The starting design is a nanobody that sits against a bacterial cupin 2 barrel domain, reaching its strands and neighboring loops with all three CDRs.

Target: MTKQALTEPDTIAPLADQASPDMYAELVNTGVSRLARMVMPPGATDAPHRLPEEIVYFIRGGTLSIRLEDGTSVEKEVADGEVMHNGPWTHQVTNAGENEIEAIIFERLDNDIEGADNG

Starting nanobody: QVQLVETGGGLVQTGGSLRLSCKASGRTLSIFVVGWFRQAPGKERDFVAKILLNFDSTTYADSVKGRFTISRDNASNMVYLLMNNLKPEDTAVYYCAARRGDSGDMNRPEYYDYWGQGTQVTVSS

The two are predicted to dock like this:
């Protein structure tokens, strides 16, 4: 069966707390970085949303099913205290487990800074 | 910056096998995807396979499904393309490519930021 793309071509998905305010809350926004909190009950699916480069700290882990922009899905089991680092992406998340998942999401809004040593 | 280097190309008979390697070095944190592409003479650079590093999720072009396997070694920053049952139409320069984020269509070469120099694979009939 052909996978349906997560969003229409040429559209930009909203940020997580704009798309799913019942599961995401902005805690801090400095203009160059953002901290958000995610709380997903068992079985919940959020709305498609865009994230910049991010670091995620899972306060309470579980099983995530993540639908990617091209419509394919991946599964990832994350432990309590696990850290995940991702470049920019657009996705839709389902809590595929039996327990609530809670995470703190740090977002880098000011993208790559020129002149950094890349050796 | 990220540097990618392919190895493992060569000449092989129809039905044979090769394993290509792609070594990433430099600032490799947050690489989201590594892809293999190939370019036959006079043709565009075509998608072969990709792997999403945080998920070990693999995707293959229809023409190589069941014959090619992409994999990686977490410890060594190596991504491999095992190519079995090679056919003359697989003859091409093979490139590995990488991107830090998802662009929504990572089967297209223009969405990859970093590229290796390529390694030639020639499949004789």
């Amino acid at each position: 069966m052909t996978k349906q793309a997560l969003t229409e071509p040429d559209t930009i998905a909203p940020l997580a707390d704009q798309a799913s305010p019942d599961m995401y809350a902005e805690l801090v926004n400095t203009g160059v970085s953002r901290l958000a909190r995610m709380v997903m009950p068992p079985g919940a699916t959020d709305a498609p949303h865009r994230l910049p480069e991010e670091i995620v700290y899972f306060i309470r882990g579980g099983t995530l099913s993540i639908r990617l922009e091209d419509g394919t899905s991946v599964e990832k089991e994350v432990a309590d205290g696990e850290v995940m680092h991702n470049g920019p992406w657009t996705h839709q998340v389902t809590n595929a487990g039996e327990n609530e998942i809670e995470a703190i999401i740090f977002e880098r809004l000011d993208n790559d800074i020129e002149g950094a040593d890349n050796g | 910056q990220v540097q990618l280097v392919e190895t493992g190309g060569g000449l092989v008979q129809t039905g044979g096998s090769l394993r290509l390697s792609c070594k990433a070095s430099g600032r490799t944190l947050s690489i989201f995807v590594v892809g293999w592409f190939r370019q036959a003479p006079g043709k565009e650079r075509d998608f072969v396979a990709k792997i999403l590093l945080n998920f070990d999720s693999t995707t293959y072009a229809d023409s190589v499904k069941g014959r090619f396997t992409i994999s990686r070694d977490n410890a060594s920053n190596m991504v491999y393309l095992l190519m079995n049952n090679l056919k003359p139409e697989d003859t091409a320069v093979y490139y590995c490519a990488a991107r830090r984020g998802d662009s929504g269509d990572m089967n297209r070469p223009e969405y990859y930021d970093y590229w290796g120099q390529g390694t030639q694979v020639t499949v004789s009939s």

Numbering runs sequentially along each chain, not by an antibody scheme. All the structures and effects here are a model's predictions, plausible but never checked by experiment.

In CDR2, F55 rests on the target's I66, V74, K76 and W89, N54 hydrogen-bonds to K76, H85 and N86, and K50 forms a salt bridge with D70. F32 in CDR1 also touches the target's W89, while R100 and D102 in CDR3 pair backbone to backbone with its G87 and P88. Each mutant is compared with the parent sequence, the best design up to that point.

## G26H and R27H

In CDR1, G26 has no steady contact, and R27 only grazes the target's D117. Predicted binding is about the same, so the parent sequence stays. Neither histidine finds a lasting partner, which suggests both lie outside the working interface, though nearby S30 gains contact with the target's N86.

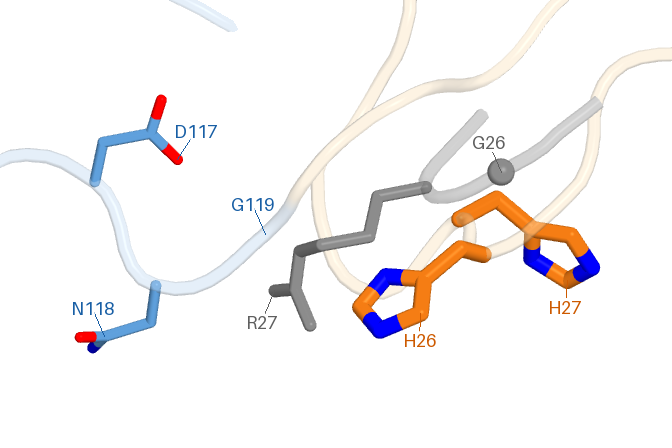
R27H and G26H near the target's D117, N118 and G119, with old side chains in gray, new ones in orange and target residues in blue. The close-ups each come from a single predicted structure, whose polar contacts are dashed; the discussion ignores those that don't recur across predictions.

## F55Y, S57L and G101K

F55 covers the largely hydrophobic target patch around V74, which S57 just reaches, and G101 skims the target's G87 and P88. The mutant's predicted binding is far weaker, with no reliable placement on the target. A hydroxyl may suit the patch poorly, or lysine may crowd the loop, but the causes can't be separated.

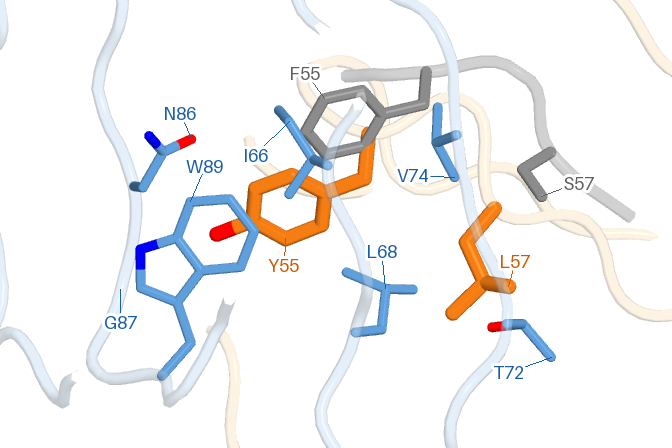
F55Y and S57L with the target's I66, L68, V74 and W89.

## L29F and G104S

L29 in CDR1 brushes the target's H85, and G104 in CDR3 lightly touches its E69 and D70. Predicted binding is stronger, and both changes enter the parent sequence. F29 now lies against H85, and N54 gains contact with the target's M84, while S104 stays peripheral. Fuller contact with the histidine may help, though neither change is tested alone.

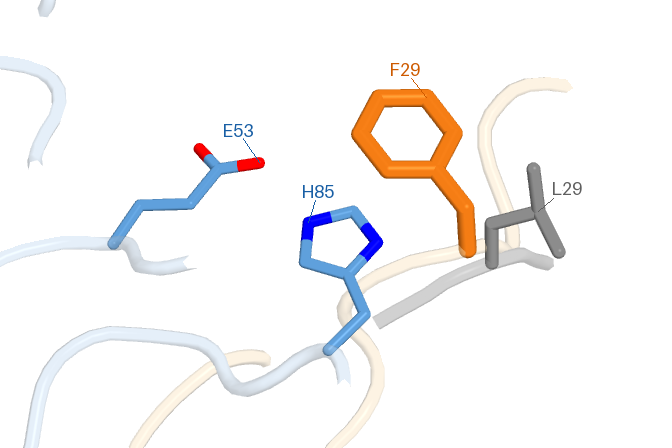
L29F beside the target's E53 and H85.

## S30D and G101I

S30 sits against the target's E53 and H85 and makes a backbone hydrogen bond with G87; G101 lies close to G87 and P88. This pair gives much weaker predicted binding, and the model cannot settle on a pose. Aspartate could be repelled by E53, and branched isoleucine may not fit where glycine did.

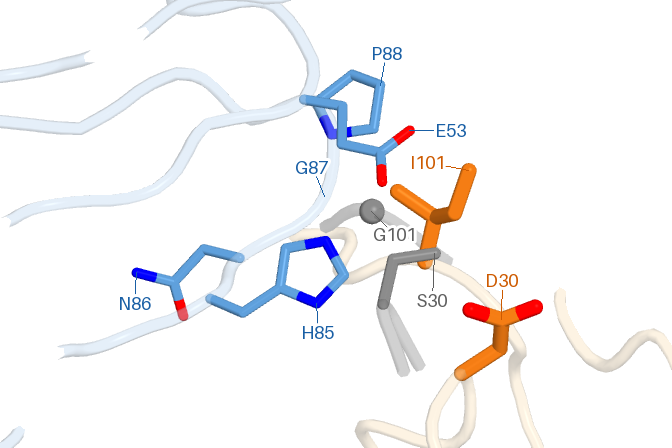
S30D and G101I with the target's E53, H85, G87 and P88.

## R27I and D113E

R27 now lies near a like charge, the target's R108, while D113 in CDR3 has no steady partner. Predicted binding becomes far weaker, and the complex is uncertain. The contacts don't explain this, especially since histidine was tolerated at 27.

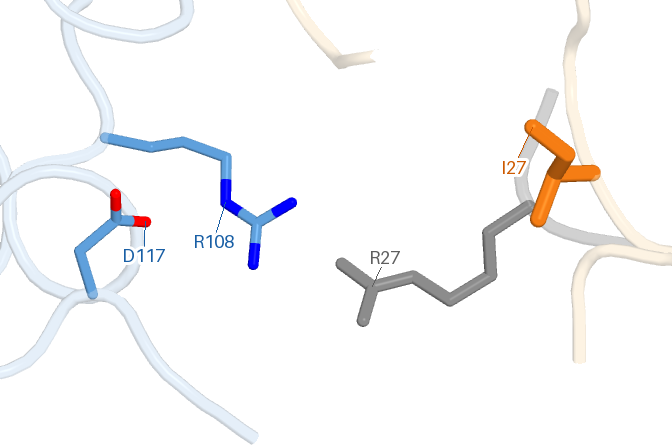
R27I near the target's R108 and D117.

## F29W and S103W

F29 leans on the target's H85, and S103 skims its E69 and D70. With both changes, predicted binding is much weaker and no convincing pose emerges. Tryptophan may be too bulky at one site or both.

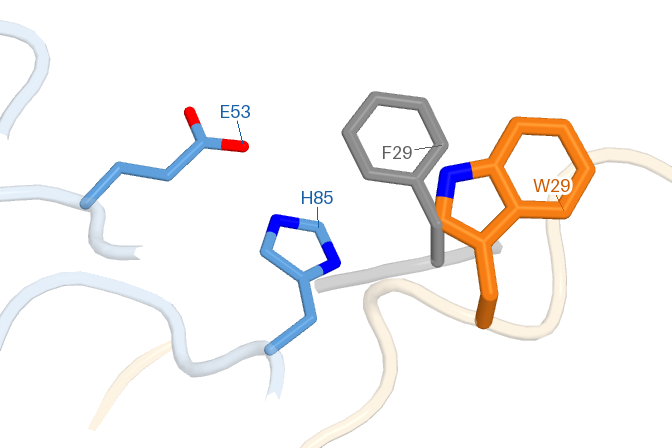
F29W beside the target's E53 and H85.

## F29S, D102Y and N107T

F29 contacts the target's H85, and N107 has no steady contact. D102 touches the target's W89 and hydrogen-bonds to the backbone of E69, P88 and T90, but sits near E69's negative charge. The result is stronger predicted binding, and all three changes are kept.

S29 stays against H85 and hydrogen-bonds to it. Y102 keeps the backbone bond to P88, lies along the target's L68 and D70, and hydrogen-bonds to D70. T107 remains uninvolved, and F32 gains contact with the target's N86. Trading an acid for a neutral ring plausibly suits this acidic loop, though the credit may be shared.

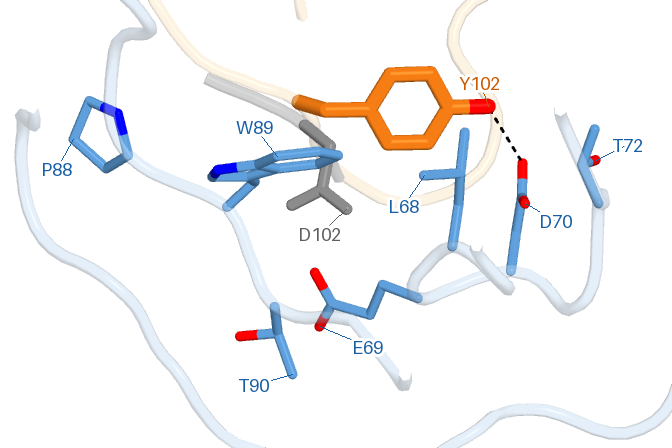
D102Y among the target's L68, E69, D70, P88 and W89.

## S103A and Y111A

In CDR3, S103 grazes the target's E69, and Y111 has no regular partner. Predicted binding is essentially unchanged, and the parent sequence stands. The alanines behave like the residues they replace, so neither the hydroxyl at 103 nor the ring at 111 seems essential.

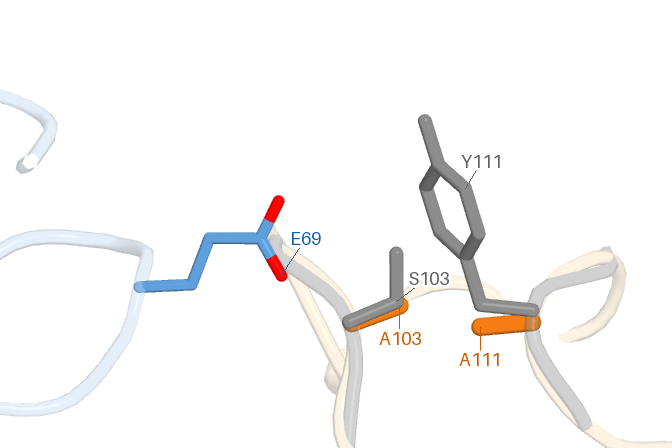
S103A and Y111A with the target's E69.

## F55V, G101S and S103F

F55 spans the target's I66, V74, K76 and W89, while G101 and S103 lightly touch its P88 and E69 respectively. Here predicted binding is far weaker. V55 reaches only V74 and K76, S101 presses against P88, and F103 gains nothing. The nanobody shifts, and S29 and S30 lose the target's H85. Valine is probably too small for the patch, though the other changes may contribute.

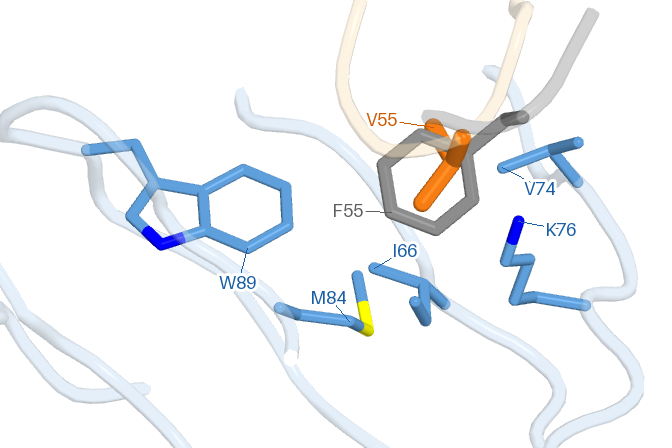
F55V with the target's I66, V74, K76, M84 and W89.

## S29F, Y102D and D113N

S29 hydrogen-bonds to the target's H85, Y102 engages its L68, D70 and P88, and D113 has no steady contact. Restoring the earlier residues at 29 and 102, along with D113N, makes predicted binding much weaker. F29 still holds H85, but D102 again faces E69's charge, and F32 loses the target's N86. This supports the serine and tyrosine as a pair, although D113N could also matter.

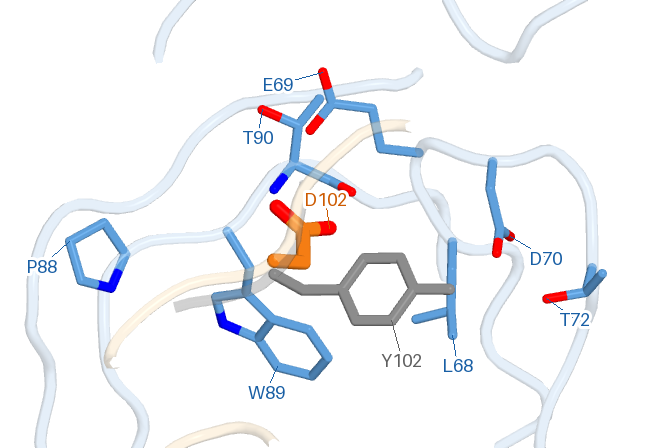
Y102D among the target's L68, E69, D70, P88 and W89.

## S29N and S30L

Both serines touch the target's H85, S29 with a hydrogen bond, and S30 also pairs with the backbone of G87. Predicted binding comes out far weaker. N29 keeps a hydrogen bond but loses the close packing, while L30 meets the target's E53 and H85 and gives up the G87 bond. Larger side chains may keep CDR1 from settling in.

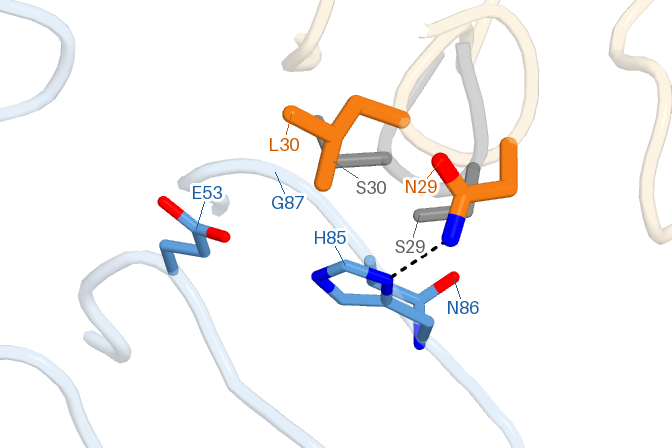
S30L and S29N with the target's E53, H85, N86 and G87.

## F55M and Y102E

These changes replace the ring on the target's hydrophobic patch and the ring beside its L68 and D70. The mutant has weaker predicted binding. M55 retains V74 and W89 but loses I66 and K76. E102 bonds to the target's backbone much as aspartate did, and likewise sits near E69. Thinner packing and charge repulsion are both plausible costs.

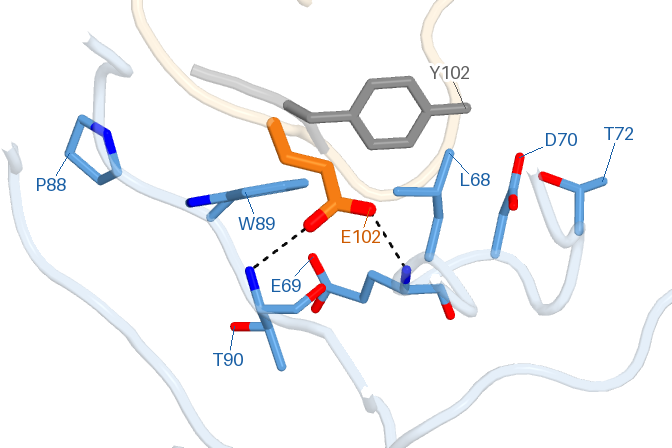
Y102E among the target's L68, E69, D70, P88 and W89.

## R99L and R100T

R99 has no steady contact. R100 forms a salt bridge with the target's E53 and a backbone bond with G87, but lies near the positive R108. Predicted binding is stronger, and both changes are carried forward.

L99 finds no partner, and T100 only brushes G87 and P88. The pose shifts: S29 and S30 loosen their hold on the target's H85, F32 gains H85 and G87, and Y102 hydrogen-bonds to N86. Relief from R108 and a better seat for these rings may outweigh the lost salt bridge.

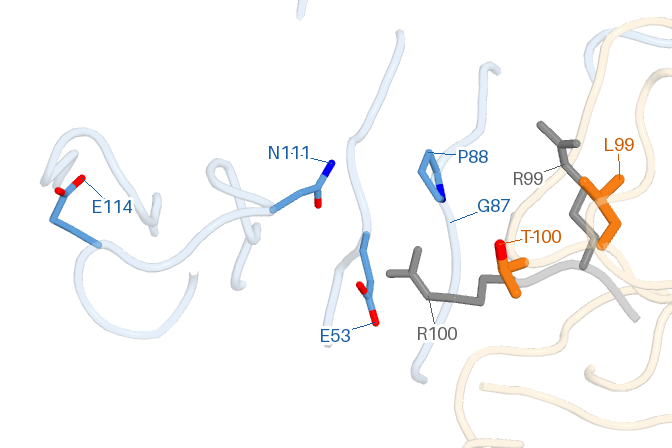
R100T and R99L with the target's E53, G87 and P88.

## S30A and N54F

S30 now hydrogen-bonds to the target's E53, and N54 to its K76, H85 and N86. Predicted binding is far weaker, with no dependable pose. Neither new side chain can hydrogen-bond, and phenylalanine adds bulk at a polar site, so either could be responsible.

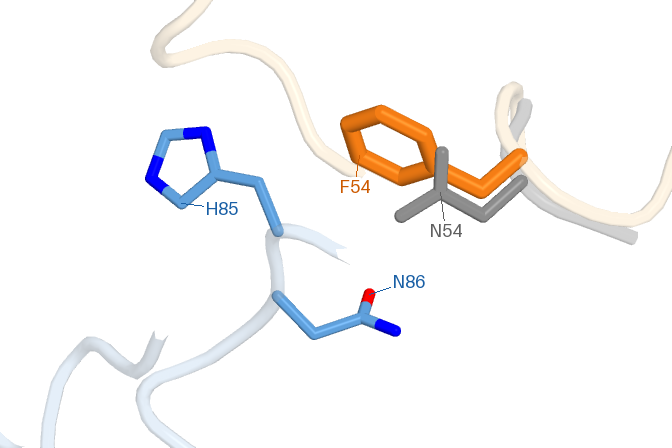
N54F, laid onto the parent sequence's pose, beside the target's H85 and N86.

## K50D and S103N

K50 by now only grazes the target's D70, and S103 skims E69 and D70. These changes leave predicted binding much weaker and the placement unresolved. An aspartate near this acidic loop may be repelled, though such light contacts explain little.

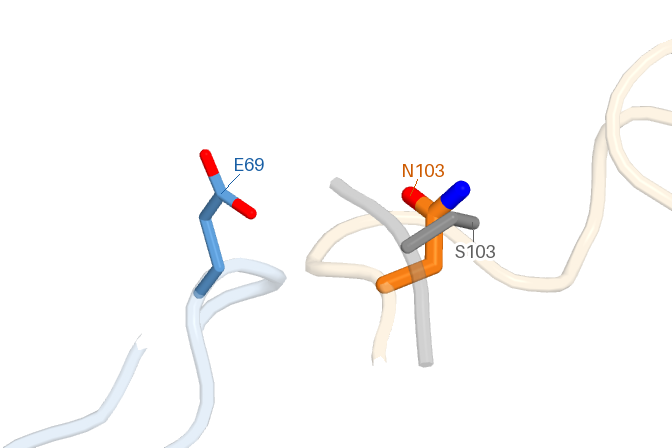
S103N, laid onto the parent sequence's pose, near the target's E69.

## What the target asks for

The best design carries L29S, R99L, R100T, D102Y, G104S and N107T. Its predicted binding is far stronger than the start's, and the modelled interface is moderately confident.

Final nanobody: QVQLVETGGGLVQTGGSLRLSCKASGRTSSIFVVGWFRQAPGKERDFVAKILLNFDSTTYADSVKGRFTISRDNASNMVYLLMNNLKPEDTAVYYCAALTGYSSDMTRPEYYDYWGQGTQVTVSS

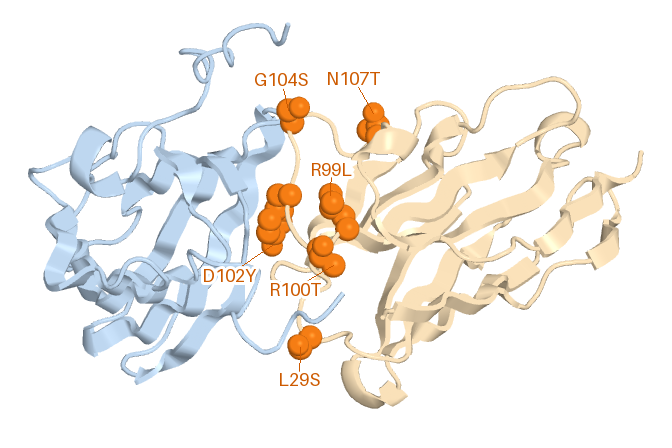
The final complex, with the target pale blue, the nanobody pale orange and side chains that differ from the start as orange spheres.

The predictions favor a binder built around the target's stretch from M84 to W89. Phenylalanine at 55 covers the target's I66, V74, K76, M84 and W89, with asparagine at 54 hydrogen-bonding beside it. F32 lies over the target's H85, N86 and G87, and tyrosine at 102 bonds to N86 and P88 while resting on W89. Serines at 29 and 30 supply small polar contacts with the target's H85 and E53, and S104 sits against its E69.

Most changes were tested in groups, so the warnings are inferences. The predictions favor keeping F55 and N54, leaving glycine at 101 and a small residue at 103, and avoiding added bulk at 30. They also argue against acids at 30, 50 and 102, near the target's E53, E69 and D70.